Researcher: The target is a DUF2383 domain-containing protein from Clostridia.

Target sequence: MEEKNLKILKEIHKGTVMGMNSISFVAEKLDDNELKDNLSFQYTQYGQVMDRVNKLYENYGEIPEEKNIMNKVMGWTGVQMNTINDKSPSKIAEIMIEGTTMGIIEGRKLINHEADQASKDVRDLLNNFVTFQENNVEQLKKFL

Starting minibinder: MRNYTKEEKKQIKELRHYARQFLRMVKRYGYEEEEEEVRPRFSLFRYRFSKHGLSFDEFKEKQ

The two are predicted to dock like this:
């Protein structure tokens, strides 16, 4: 049980850092204030998840070093984002939908195959993490 | 904006909370502002603060 809780928390943590970093990177390139405001809202949602992840780590084990997660995310994000030449809201929304969908798929795999072996508080956080990302994809479609 | 709505006050409080978290991480790991790992987040917080007529750089100096 503690091993499953920790595994799920680490995946949520990694996905949250990825989301926050990706948002920041594309927002810096973007001139459209409406999409930038949407992304700013999403950043806050990921921040709320981060607060919950950190609190739950106290119950279930070690807190992973944020710098190590950041370094992995920056390596991947930097490669992907440095190839962007089209800064239109449509292209940025497309990139964000693709990245967010990857997070949704990974979270759904955890829900389907691992979450029944986790505590209620970890399951609730995982469901919330997937659900708000699904809603964010629907909102981002408006910019395509 | 001299007067903030109740909702905007809540948004500003939340924004300051996450800005503070970010700045603690920057200090803890010794990042310089121009480093790629953190530069976009500085840019984003500057934008977000400016939406409320606030300065992120002034907030940063008080931390």
């Amino acid at each position: 049980m503690e091993e499953k809780n920790l595994k799920i928390l680490k995946e949520i943590h990694k996905g949250t850092v990825m989301g926050m970093n990706s948002i920041s990177f594309v927002a810096e390139k973007l001139d459209d204030n409406e999409l930038k405001d949407n992304l700013s809202f999403q950043y806050t949602q990921y921040g709320q998840v981060m607060d919950r992840v950190n609190k739950l780590y106290e119950n279930y084990g070690e807190i992973p070093e944020e710098k190590n997660i950041m370094n992995k995310v920056m390596g991947w994000t930097g490669v992907q984002m440095n190839t962007i030449n089209d800064k239109s809201p449509s292209k940025i929304a497309e990139i964000m939908i693709e990245g967010t969908t990857m997070g949704i798929i990974e979270g759904r795999k955890l829900i389907n195959h691992e979450a029944d072996q986790a505590s209620k508080d970890v399951r609730d956080l995982l469901n919330n993490f997937v659900t708000f990302q699904e809603n964010n994809v629907e909102q981002l479609k408006k910019f395509l | 904006m001299r007067n903030y709505t109740k909702e905007e006050k809540k948004q500003i409080k939340e924004l300051r909370h996450y800005a503070r978290q970010f700045l603690r991480m920057v200090k803890r790991y010794g990042y310089e502002e121009e480093e790629e790992e953190v530069r976009p987040r500085f840019s984003l917080f500057r934008y977000r603060f400016s939406k409320h007529g606030l300065s992120f750089d002034e907030f940063k100096e008080k931390q």

Every structure and outcome here is computed, and none is measured.

Is it true that changing binder Y to F at position 18 and R to K at position 39 would leave binding unaffected?

Modeller: No, predicted binding drops, so the starting design remains the incumbent. In the binder's first helix, F18 still rests against target G47 and Q48, but lacks the hydroxyl for hydrogen bonds to D51 and the Q48 backbone. In the second helix, K39 loses arginine's salt bridge to target E28. Either loss could be responsible.

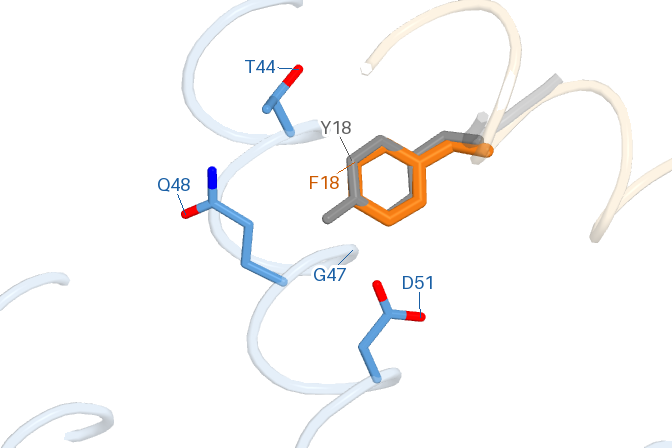
Y to F at position 18 beside target G47, Q48 and D51, with the old side chain gray, the new one orange and target residues blue. Dashes in these pictures mark polar contacts in a single prediction; only those that persist from model to model count as bonds in the text.

Researcher: Does Y to D at position 29 make this binder stickier?

Modeller: Yes, it is predicted to be stickier and becomes the incumbent. Binder Y29, in the first helix, lies against target K67. Aspartate also touches target E65 and hydrogen bonds to the backbone of E66 and K67. Those bonds plausibly outweigh both the like charge of E65 and the hydrogen bonds lost at binder E14 and Y18.

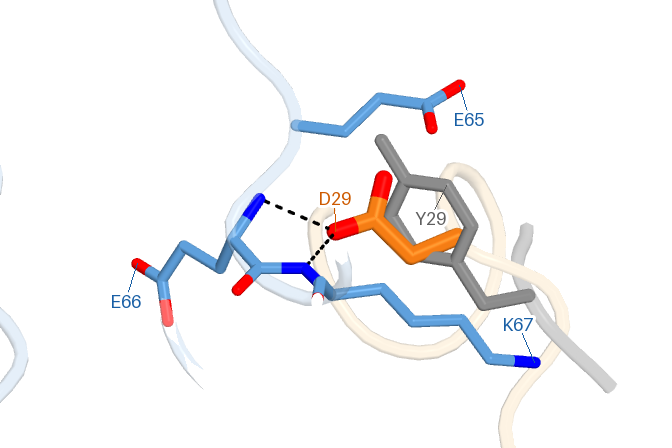
Y to D at position 29 beside target E65, E66 and K67.

Researcher: Would Q to H at position 21 with Y to E at position 31 strengthen the grip?

Modeller: No, the modelled grip weakens greatly, and both edits are dropped. Binder Q21 hydrogen bonds to target D51 and the G47 backbone, while Y31 in the binder's loop leans on target K67. The variant cannot be placed reliably, so there are no new contacts to tell us which edit hurts.

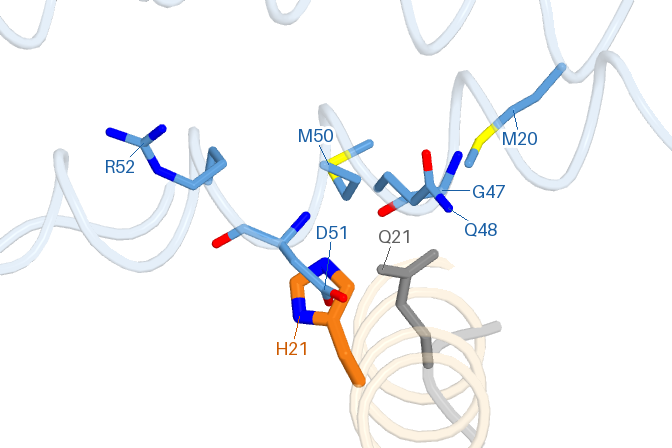
Q to H at position 21, overlaid on the incumbent's pose near target G47, M50 and D51.

Researcher: Would binding be unaffected by D to E at position 29 with Y to W at position 47?

Modeller: No, predicted binding rises, and both edits enter the incumbent. Binder E29 keeps the bonds to the target backbone and adds one from its own backbone to target K67. Its extra length may suit this target loop. In the binder's second helix, W47 stays against target K36 and replaces tyrosine's hydrogen bond to D37 with packing. This trial cannot divide the credit.

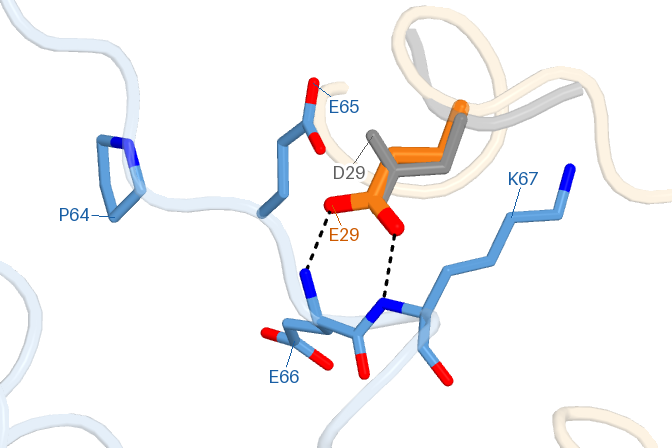
D to E at position 29 beside target E65, E66 and K67.

Researcher: Does R to A at position 41 make the binder stickier?

Modeller: No, it is predicted to be less sticky, so arginine stays. From the second helix, binder R41 hydrogen bonds to target N21, lies against S24 and Y43, and forms a salt bridge with E66. Alanine hardly reaches that surface. Binder R28 takes over the salt bridge, apparently without making up the loss.

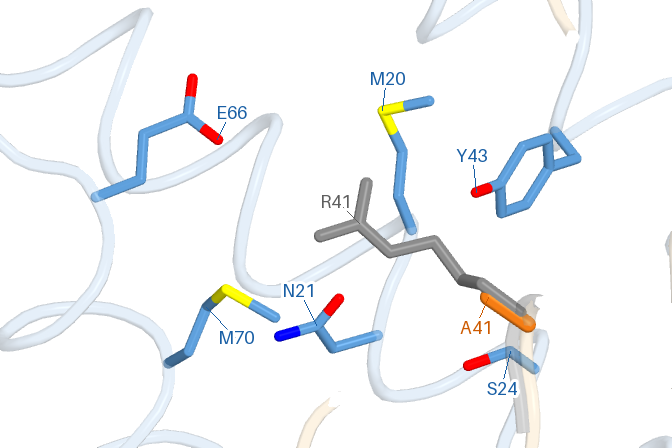
R to A at position 41 among target N21, S24, Y43 and E66.

Researcher: Would L to N at position 44 strengthen the grip?

Modeller: No, the computed grip is far weaker, and leucine is kept. Binder L44, in the second helix, sits against target S24 and Y43, whereas asparagine retains only S24. A polar amide is probably a poor substitute for a hydrophobic side chain beside that aromatic ring.

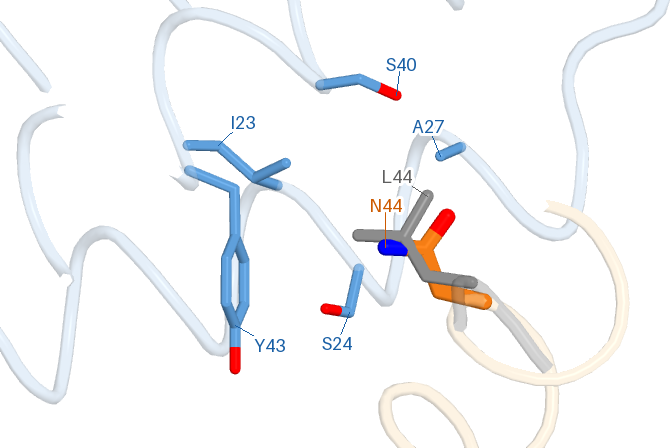
L to N at position 44 beside target S24 and Y43.

Researcher: Is it true that R to Y at position 41 would leave binding unaffected?

Modeller: No, predicted binding falls sharply, and the incumbent stands. Tyrosine touches target M20, N21, S24, Y43 and M70 and hydrogen bonds to N21, but gives up the salt bridge to E66. Broader contact from a rigid ring seems unable to replace a flexible, positively charged side chain here.

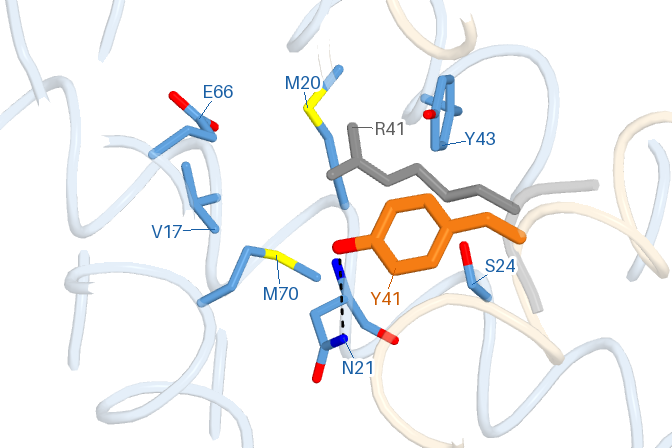
R to Y at position 41 among target M20, N21, Y43, E66 and M70.

Researcher: Does Y to H at position 18 with E to K at position 32 make the binder stickier?

Modeller: Yes, the pair is predicted to be stickier and is carried forward. In the incumbent, binder Y18 only packs against target T44, G47 and Q48. The smaller histidine stays against G47 and Q48 and hydrogen bonds to D51 and the G47 backbone. Binder E14 also regains its bond to target Q48. Binder loop position 32 makes no lasting contact before or after, but its charge reversal could act at a distance, so neither edit earns sole credit.

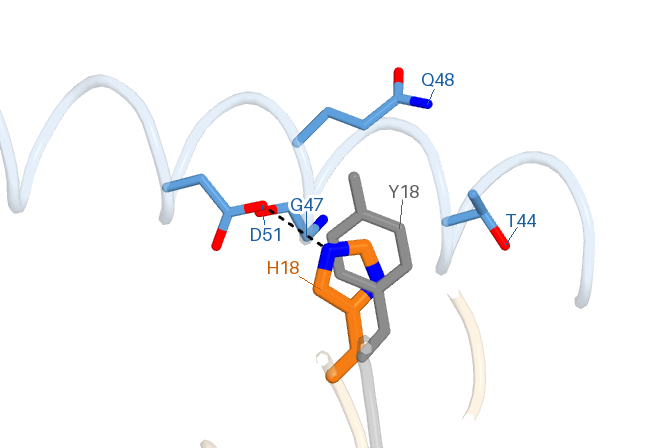
Y to H at position 18 beside target T44, G47, Q48 and D51.

Researcher: Would R to A at position 41 strengthen the grip if paired with F to W at position 45?

Modeller: No, modelled binding stays roughly where it was, and neither edit is kept. Alanine loses arginine's bonds to target Y43 and E66, while tryptophan rests on Y43 as phenylalanine does. Binder R28 again pairs with target E66. The larger ring might offset alanine's cost, but the incumbent has also changed since the trial of alanine alone.

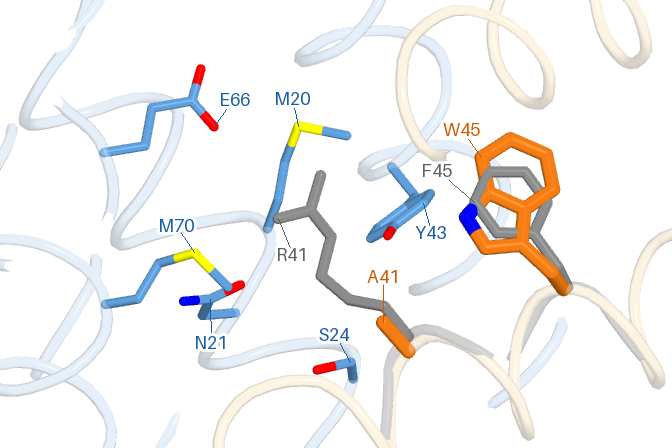
R to A at position 41 and F to W at position 45 near target S24, Y43 and E66.

Researcher: Would H to F at position 17 with F to V at position 45 leave binding unaffected?

Modeller: Yes, predicted binding is essentially unaffected, and the incumbent stays. Binder F17 loses histidine's hydrogen bond to target D51, and binder V45 only grazes target Y43. Either those contacts matter little, or gains elsewhere compensate, such as binder R48 settling against target Y43.

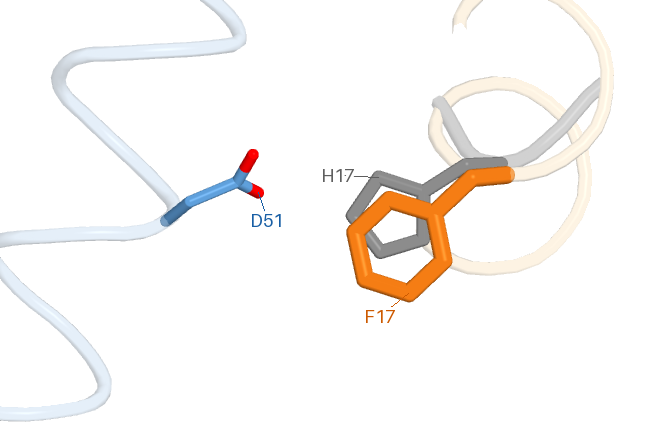
H to F at position 17 beside target D51.

Researcher: Does H to Q at position 18 make the binder stickier?

Modeller: No, it is predicted to be far less sticky, so histidine remains. Glutamine can also hydrogen bond, which suggests that the ring's fit against target G47, Q48 and D51 matters. The variant has no dependable placement, so its contacts cannot confirm that.

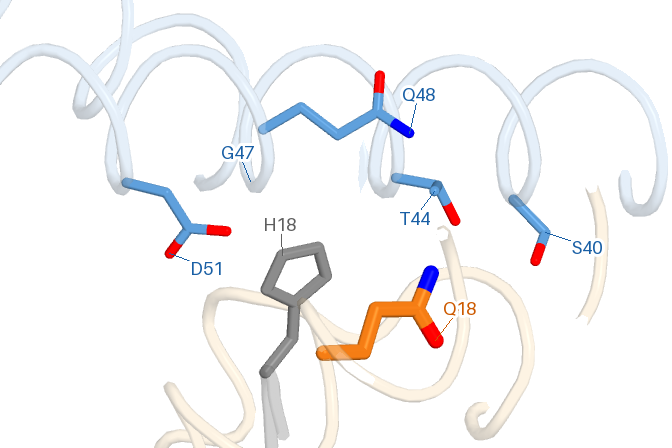
H to Q at position 18, overlaid on the incumbent's pose near target G47, Q48 and D51.

Researcher: Would R to M at position 41 strengthen the grip?

Modeller: No, the expected grip weakens, and the edit is discarded. Methionine reaches target M20, N21 and M70 but forfeits the hydrogen bond to Y43 and the salt bridge to E66. Length and flexibility seem insufficient without arginine's charged tip.

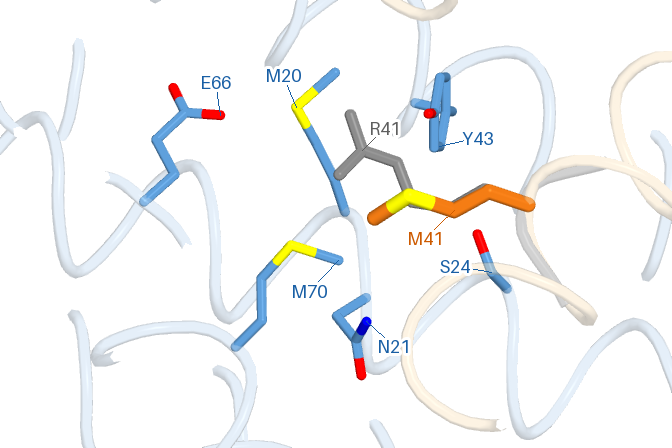
R to M at position 41 among target M20, N21, Y43, E66 and M70.

Researcher: Is binding unaffected by E to D at position 37 with F to R at position 45?

Modeller: No, predicted binding drops steeply, and neither edit survives. Binder loop residue E37 touches target M70, and binder F45 meets target Y43. Shortening the former or putting a charge at the latter could be costly, but no trustworthy bound arrangement emerges to distinguish them.

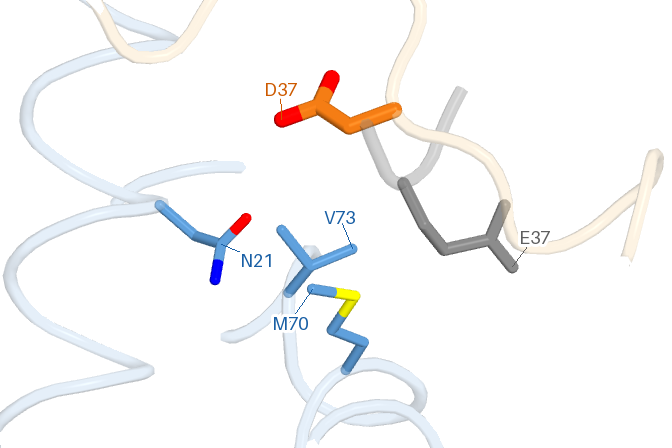
E to D at position 37, overlaid on the incumbent's pose near target N21, M70 and V73.

Researcher: Does P to L at position 40 make the binder stickier?

Modeller: No, it is modelled as less sticky, so proline stays. Both residues sit against target S24, F25 and E28, but with leucine, binder R41 shifts and loses its salt bridge to target E66. Compact, rigid proline early in the second helix may help position its neighbour.

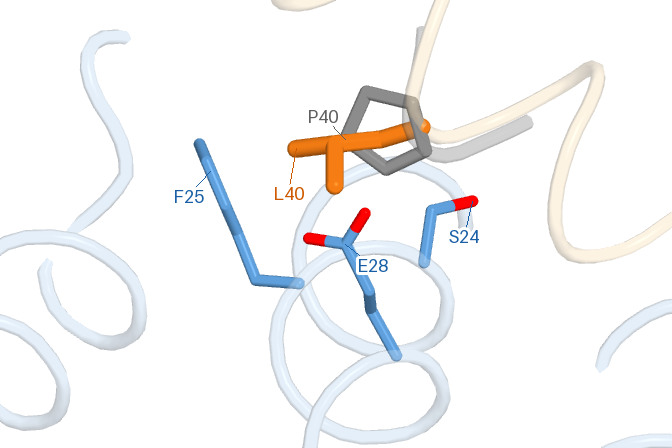
P to L at position 40 beside target S24, F25 and E28.

Researcher: Would reverting W to Y at position 47 strengthen the grip?

Modeller: No, predicted binding is about the same, and tryptophan is retained. Both rings lie against target K36, and tyrosine restores the hydrogen bond to D37. This suggests that the earlier paired gain owes more to binder E29 than to W47.

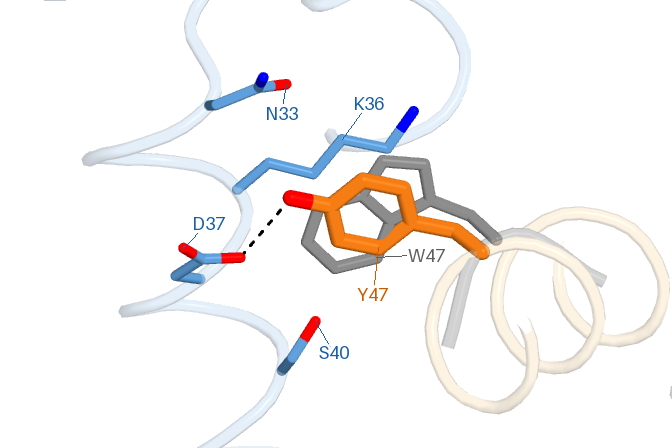
W to Y at position 47 beside target K36 and D37.

Researcher: Is it true that L to Q at position 44 would leave binding unaffected?

Modeller: No, computed binding drops a long way, and leucine stays. Glutamine keeps contact with target S24 and Y43 and even hydrogen bonds to Y43, so its contacts alone do not explain the drop. As with asparagine, burying an amide probably costs more than it returns.

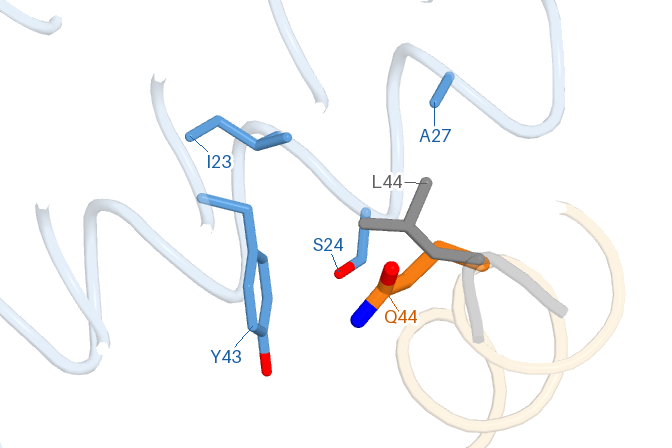
L to Q at position 44 beside target I23, S24, A27 and Y43.

Researcher: Which design comes out best overall?

Modeller: The incumbent carrying Y to H at position 18, Y to E at position 29, E to K at position 32 and Y to W at position 47. It is predicted to bind far better than the start, with a confidently modelled interface.

Its sequence: MRNYTKEEKKQIKELRHHARQFLRMVKREGYKEEEEEVRPRFSLFRWRFSKHGLSFDEFKEKQ

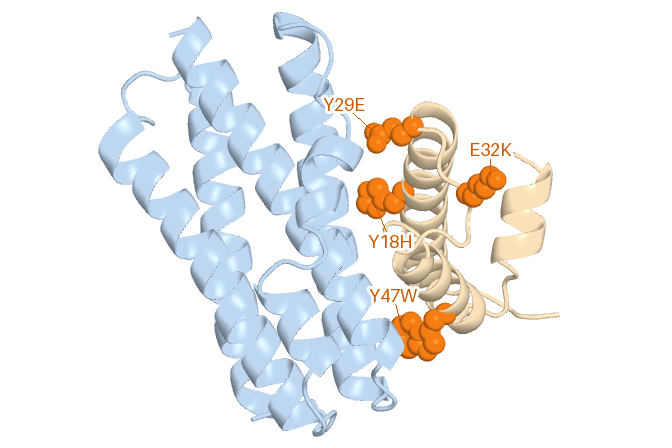
The whole final complex, with the target pale blue, the binder pale orange and side chains that differ from the start as orange spheres.

Researcher: What does this target want from a binder?

Modeller: In the binder's second helix, the predictions favor hydrophobic leucine at 44 against target S24 and Y43, arginine at 41 reaching target E66, and compact proline at 40. Either tryptophan or tyrosine serves at 47. In the first helix, they favor histidine at 18, bonding to target G47 and D51, and an acidic residue at 29, probably best glutamate, bonding to the backbone of target E66 and K67.

They argue against amides at binder position 44, glutamine at 18, leucine at 40, and alanine, methionine or tyrosine as lone edits at 41. Evidence for binder positions 17, 21, 31, 32, 37, 39 and 45 comes only from paired edits, so their needs are less certain. Above all, the predictions favor keeping the hydrophobic contact and the salt bridge around target Y43 and E66, even when a replacement offers wider contact or a new hydrogen bond.